# Minibinder design against XisI

The target, XisI protein from Bacteroidota (possibly one domain of it): MEKIKQYQQIIASTLKEYATSNVPGMEDEVLLDFENNHFQLVTVGWNDGKYLFLPLFHLDIKPDGKIWLMVNNTDVRIAEVLVTKGVPRMDIVLGFQPQAIREYSDYAAA

The starting 65-residue minibinder: QSVEEKQILERKEKRLALVRKYLAEHPGNEAIEILLEAVENNPSSGTFEEVRELLEAIVKEEEEQ

This is the structural model for those sequences.
């Protein structure tokens, strides 16, 4: 499916774009599982004397080709970023919201 | 708590305050109650602006009934 491979490339480039840590002791790491379609940006390291492991974004591509946003621990509107990169809104699901709430969004409910 | 953890908590608290305000203005609205539970139980419940847009859509649907 060319769509799934296209979405994999869009997701990977997007996560790399946001992997820009300038915090001393912290590293943003892009985790890409193209076999199972799991994609994550994580920040990890020492910050203010505390060790952190914090997922910033987690995205899945489901077998039907839709992108599910499972984690967003940032103030970035990642769904709209994907739209600007050419992903139709109806191929994006706010997975971190219950299905009843997704029906009120501009994105797909499932 | 680190600065990063404080920022996540502060963003969650702003989302909670917003949803609670809408629920107080629309008591008994089932969708707002579901969204409140989602924000309470999930620190990754979207951005403040995304939650506000959801709330506005819910209220608009209520008004059209």
């Amino acid at each position: 499916m060319e769509k799934i491979k296209q979405y994999q490339q869009i997701i990977a480039s997007t996560l790399k774009e946001y992997a820009t840590s300038n915090v001393p002791g912290m590293e943003d790491e892009v985790l890409l599982d193209f076999e199972n379609n799991h994609f994550q940006l994580v920040t990890v390291g020492w910050n203010d004397g505390k060790y952190l492991f914090l997922p910033l974004f987690h995205l899945d591509i489901k077998p039907d080709g839709k992108i599910w946003l499972m984690v967003n621990n940032t103030d970035v509107r990642i769904a709209e970023v994907l739209v600007t990169k050419g992903v139709p809104r109806m191929d994006i699901v706010l997975g971190f919201q219950p299905q009843a709430i997704r029906e009120y969004s501009d994105y797909a409910a499932a | 708590q680190s600065v990063e953890e404080k920022q996540i908590l502060e963003r969650k608290e702003k989302r909670l305050a917003l949803v609670r305000k809408y629920l107080a203005e629309h008591p008994g609205n089932e969708a707002i109650e579901i969204l409140l539970e989602a924000v309470e139980n999930n620190p990754s419940s979207g951005t403040f602006e995304e939650v506000r847009e959801l709330l506005e859509a819910i209220v608009k649907e209520e008004e059209e009934q």

The binder's N-terminus and helix 1 lay against target strand residues Asn47, Lys50, Leu52 and Leu54 and reached the Asn73 loop. Helices 2 and 3 flanked target Pro98, Ile101 and Tyr104, while their connecting loop ran past Asn72 and Gln97. All structures and binding outcomes here were predicted from modeled complexes, not measured. The best design at each point served as the parent sequence.

## The N-terminus and helix 3

Trial 1 combined S2T and E50L. Binder Ser2 had packed on target Asn47 and Leu52, while Glu50 only grazed Arg77 and Phe96. The pair was predicted to reduce affinity sharply compared with the parent sequence. The variant could not be placed reliably on the target, so no contacts explained the loss.

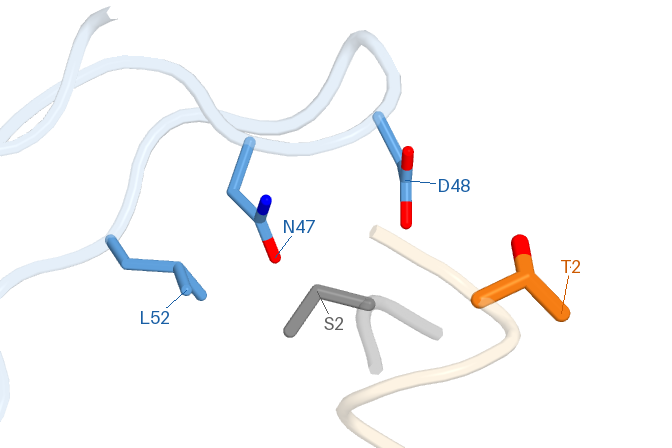
S2T overlaid on the earlier pose near target Asn47, Asp48 and Leu52, with the old side chain gray, the new one orange and target residues blue. Here and below, any dashes link polar atoms that lie close in one sampled model; a bond that most other predictions lack is treated as absent in the text.

Trial 2 made R11I and L54D. Binder Arg11 had hydrogen-bonded to the target's Asn73 backbone and touched Thr74; binder Leu54 had nestled among Gln97, Ile101, Tyr104 and Ser105. This form performed far worse than the parent in the prediction. Ile11 touched Thr74 and Asp75 without the hydrogen bond, and Asp54 bonded to Gln97 but left Tyr104 and Ser105. Putting a charge on a largely hydrophobic patch was probably costly.

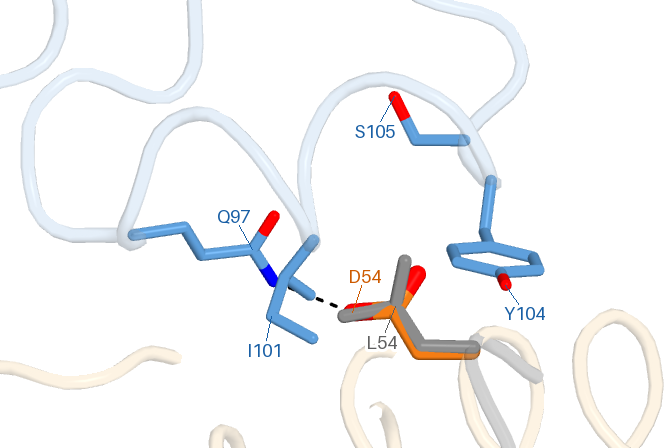
L54D beside target Gln97, Ile101, Tyr104 and Ser105.

Trial 3 introduced E4P and E10R. Binder Glu4 had rested on target Leu52, and Glu10 had no stable partner. Together they improved predicted affinity and were carried forward. Pro4 reached Val23 as well as Leu52, binder Val3 gained a backbone hydrogen bond to Asn47, and Arg10 made no lasting contact. Proline is well tolerated in a helix's first turn and may have suited this nonpolar spot.

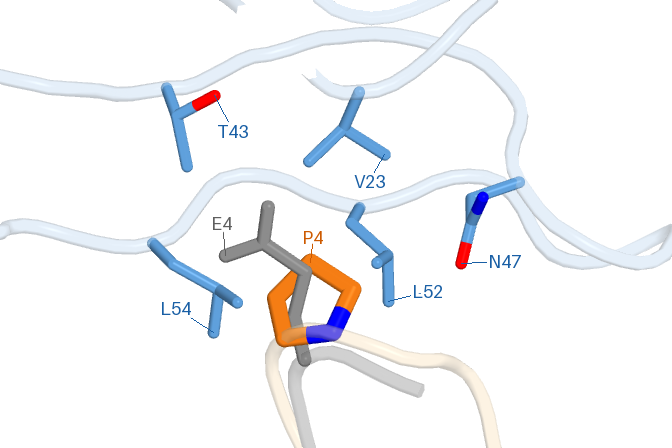
E4P with target Val23, Asn47 and Leu52.

Trial 4 paired E5M with A57I. Binder Glu5 had lain against target Lys50 and Leu52, forming a salt bridge with the lysine; Ala57 had touched Tyr104. The pair was a predicted loss for binding. Ile57 stayed on Tyr104, but Met5 moved to target Leu54 and the N-terminus lost its Asn47 contacts, suggesting that the glutamate had helped position it.

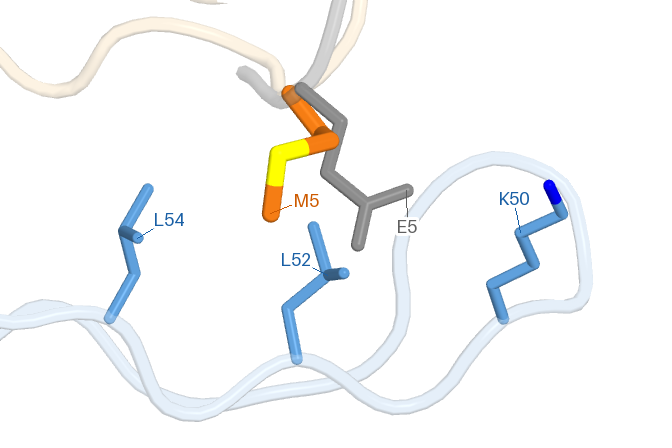
E5M near target Lys50, Leu52 and Leu54.

Trial 5 made E5R and L54M, replacing the binder's partner for target Lys50 and its leucine on the Ile101 patch. These mutations were predicted to lower affinity greatly. Met54 kept the leucine's neighbors, whereas Arg5 scarcely reached Lys50 and the Asn47 contacts again disappeared. Repulsion from the lysine was plausible, though methionine's flexibility could also have mattered.

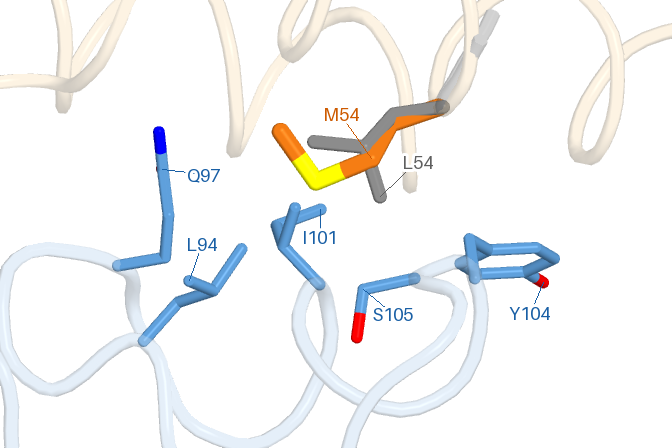
L54M among target Gln97, Ile101, Tyr104 and Ser105.

## Helix 1 and its polar partners

Trial 6 combined K6R and I8T. Binder Lys6 had no consistent contact, and Ile8 by now leaned on target Asn73. The modeled variant outperformed the parent sequence and replaced it. Arg6 formed a salt bridge with Asp48, and both Thr8 and Arg11 gained hydrogen bonds to Asn73. Each mutation gave a polar target residue a complementary partner, so either could have driven the gain.

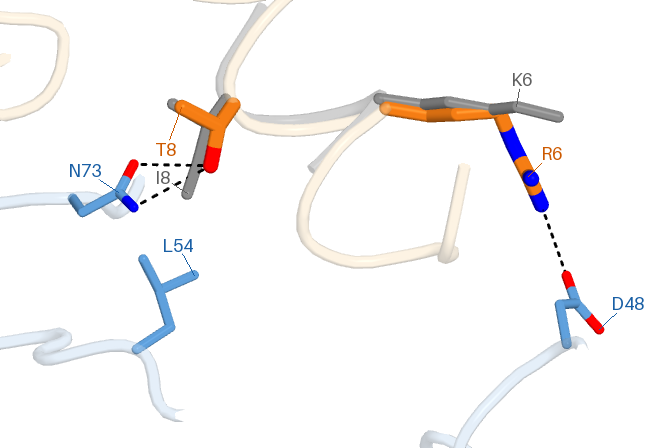
I8T and K6R with target Asp48, Leu54 and Asn73.

Trial 7 made R11L and A38Y. Binder Arg11 had bonded to target Asn73 and packed on Thr74 and Asp75; Ala38 had sat on Pro98. The pair greatly weakened predicted affinity. Tyr38 added a bond to the Phe96 backbone, but Leu11 retained only the packing, and binder Val3 lost its contacts. As with isoleucine earlier, a hydrocarbon side chain could not supply arginine's hydrogen bonds, a likely part of the penalty.

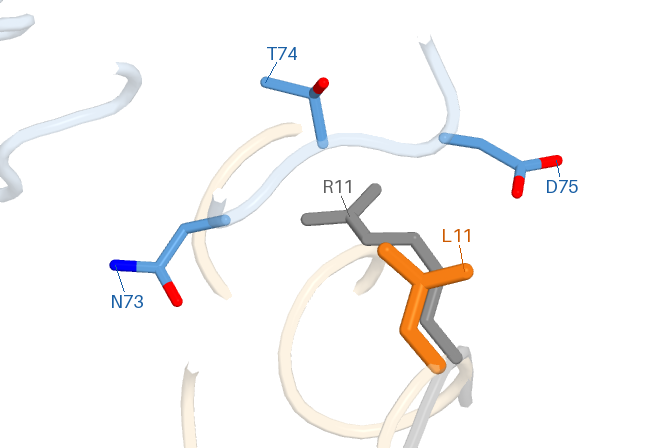
R11L beside target Asn73, Thr74 and Asp75.

Trial 8 introduced P4L and S45V. Binder Pro4 had contacted target Leu52, and the Ser45 backbone had bonded to Gln97. This was a large computed loss for binding. Leu4 spread onto Val23 and Met26, and Val45 kept the backbone bond, but Val3's packing and the Arg6 salt bridge vanished. Leucine may have displaced the helix tip, or branched valine strained the loop.

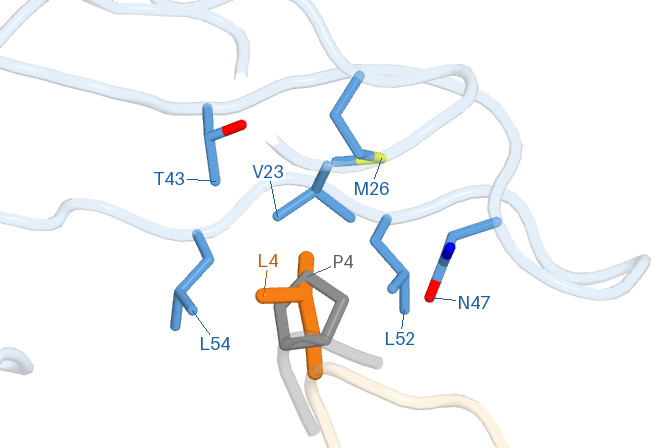
P4L near target Val23, Met26 and Leu52.

## The helix 1 tip and the Pro98–Tyr104 surface

Trial 9 paired V3I with A31W. Binder Val3 had packed on target Val23 and Asn47, with a backbone bond to the latter; Ala31 had touched Tyr104. Affinity was predicted to fall far below the parent's. Trp31 covered Ala100, Ile101 and Tyr104, but Ile3 merely brushed the target and Thr8 let go of Asn73. Added bulk at either site may have unseated helix 1.

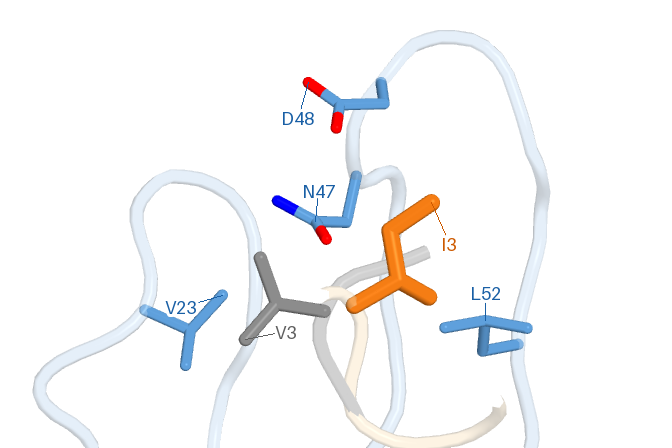
V3I with target Val23, Asn47 and Asp48.

Trial 10 made P4M and A31D, at the binder positions facing target Leu52 and Tyr104, respectively. This form fared worse than the parent in the model. Met4 added Val23, Met26 and Asn47, and Asp31 hydrogen-bonded to Tyr104. Yet Val3's packing and the Arg6 salt bridge were lost, as with P4L, suggesting that larger residues at position 4 disturbed their neighbors.

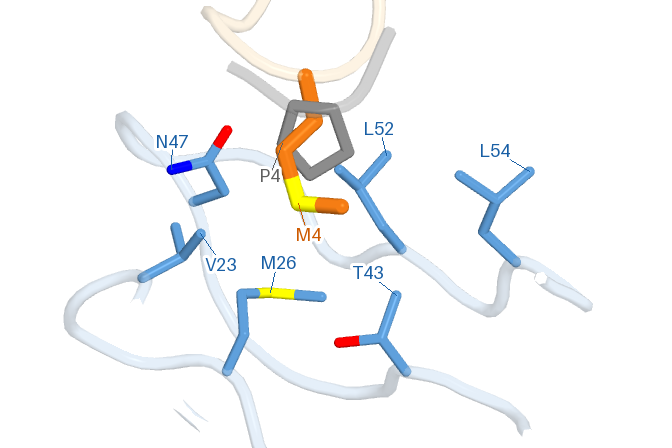
P4M among target Val23, Met26, Asn47 and Leu52.

Trial 11 combined A31S and A57L, replacing binder alanines that both lay on target Tyr104. Predicted affinity weakened markedly. The binder shifted, neither new residue held a contact, and binder Leu54 also left Tyr104. A close fit around the ring may have depended on small nonpolar side chains.

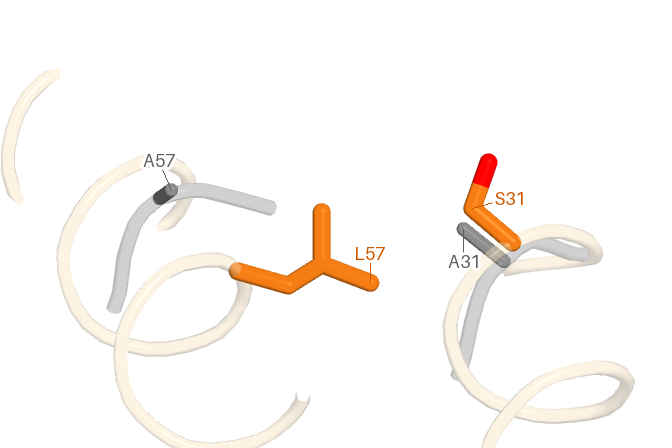
A31S and A57L, with the old binder overlaid on the new pose and no target residue near enough to draw.

Trial 12 made E5D and A38L. Binder Glu5 had paired with target Lys50 and touched Leu52, while Ala38 had rested on Pro98. The result was a heavy predicted loss for binding. Leu38 added Gln97, but Asp5 kept only Leu52, and the N-terminal contacts with Asn47 and Val23 eroded. Aspartate may have been too short, or leucine too large.

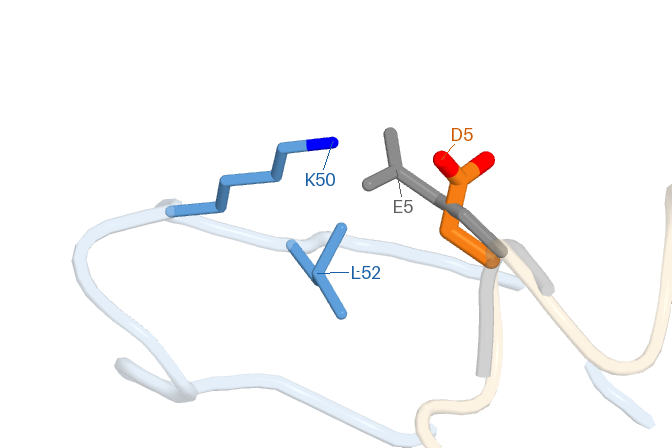
E5D beside target Lys50 and Leu52.

## The binder's loops and neighboring helices

Trial 13 paired S2T with S45G. Binder Ser2 had touched target Asn47, and Ser45 had made a backbone bond to Gln97. The pair was predicted to enhance affinity and became the parent sequence. Thr2 packed on Asn47, Lys50 and Leu52, while Gly45 only skimmed the target. Threonine's extra methyl may have improved packing, and glycine may have relaxed the loop. This cast suspicion on E50L in trial 1, although the background differed.

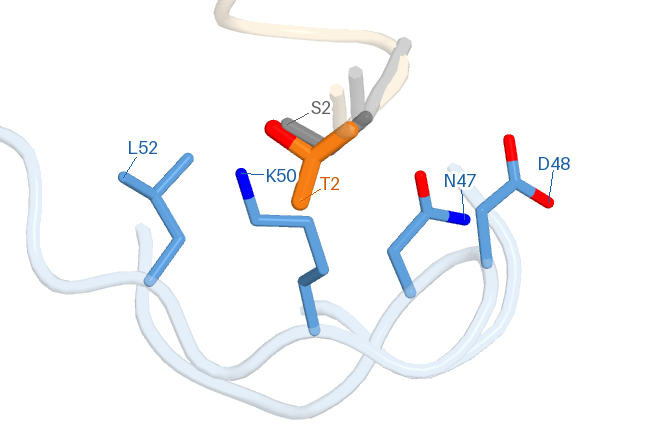
S2T with target Asn47, Lys50 and Leu52.

Trial 14 introduced V3E and I34L. Binder Val3 had contacted target Val23 and Asn47, and Ile34 had lain on Pro98 and Ile101. The variant was predicted to perform on a par with the parent, which was retained. Glu3 lost the packing but kept the Asn47 backbone bond, perhaps the more important contact, and Leu34 matched isoleucine's partners.

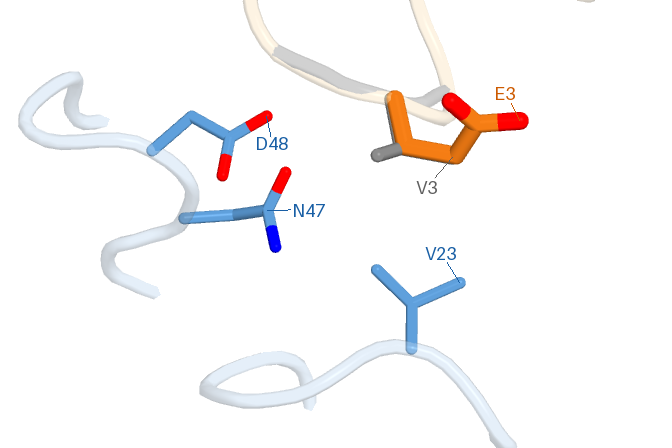
V3E near target Val23, Asn47 and Asp48.

Trial 15 made S44I and E49D. Binder Ser44 had bonded backbone to backbone with target Asn72 and touched Asn73; Glu49 had packed on Arg77. The mutations weakened predicted affinity. Ile44 kept those contacts and added Val71, and Asp49 stayed on Arg77, so the contacts gave no clear reason.

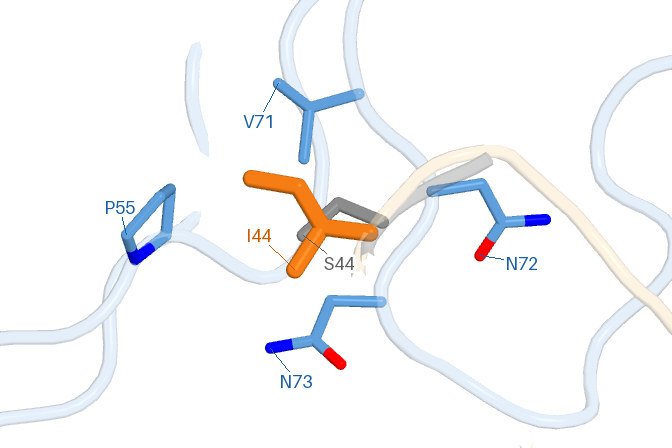
S44I beside target Val71, Asn72 and Asn73.

Trial 16 combined Q1S with E49D. Binder Gln1 had been at the fringe of target Asp48 and Lys50, with Glu49 against Arg77. The pair was binding-neutral in the prediction and was not adopted. Contacts were unchanged, and the apparent tolerance of Asp49 pointed to S44I as the likelier liability in trial 15.

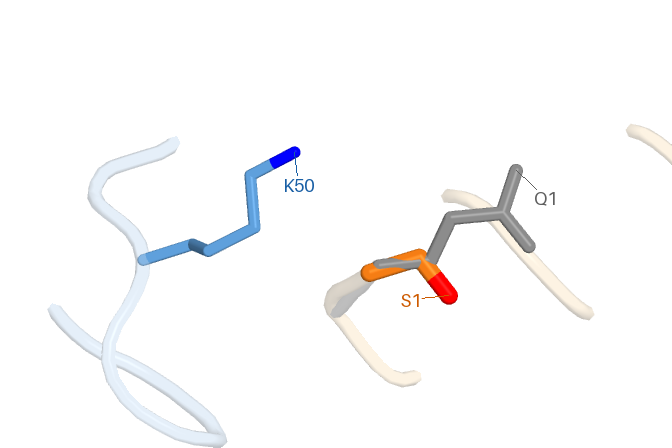
Q1S near target Lys50.

Trial 17 made R6L and I34F. Binder Arg6 had formed the salt bridge with target Asp48, and Ile34 had spanned Pro98 and Ile101. Compared with the parent, affinity was predicted to drop. Leu6 found no stable partner, and Phe34 traded Pro98 for Ala100. Either the lost charge pair or the ring's poorer fit could have been responsible.

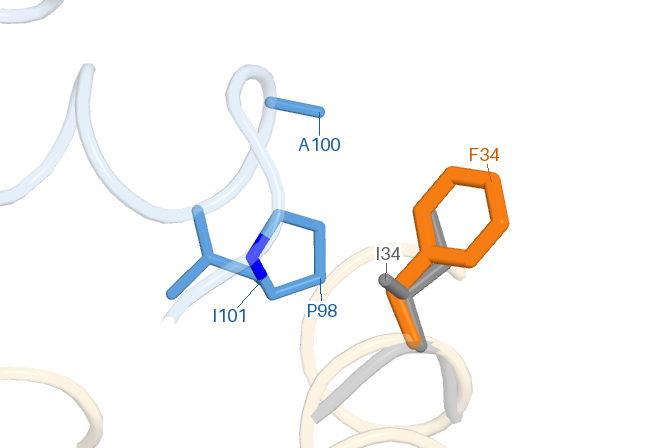
I34F with target Pro98, Ala100 and Ile101.

## The complete interface

The best design came from trial 13 and carried S2T, E4P, K6R, I8T, E10R and S45G: QTVPERQTLRRKEKRLALVRKYLAEHPGNEAIEILLEAVENNPSGGTFEEVRELLEAIVKEEEEQ

It was predicted to bind far better than the starting design, with a confidently modeled interface. In that model, binder Arg10 formed a salt bridge with target Asp75, while Glu5 held only Leu52.

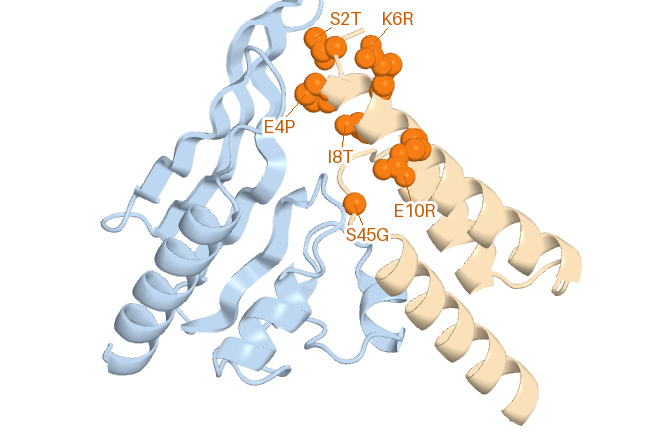
The final complex, with the target pale blue, the binder pale orange and side chains that differ from the start as orange spheres.

Because mutations came in pairs, preferences at single positions remained inferences. The predictions favored a compact binder N-terminus, with Thr2 and Pro4 on target Leu52, a backbone bond from position 3 to Asn47, and glutamate at position 5. Polar target residues favored complementary partners: Arg6 for Asp48, Thr8 and Arg11 for Asn73, and the unchanged Glu53 for Arg77. The binder loop did best with small residues, Ser44 and Gly45, beside target Asn72.

On the target's Pro98, Ile101 and Tyr104 surface, the predictions favored binder Leu54, isoleucine or leucine at 34, and alanines at 31, 38 and 57. They argued against enlarging those alanines or Pro4, putting a charge at 54, or making positions 6 and 11 hydrophobic. Extra contacts from a larger side chain repeatedly came with lower predicted affinity, often as the N-terminus lost its hold on target Asn47.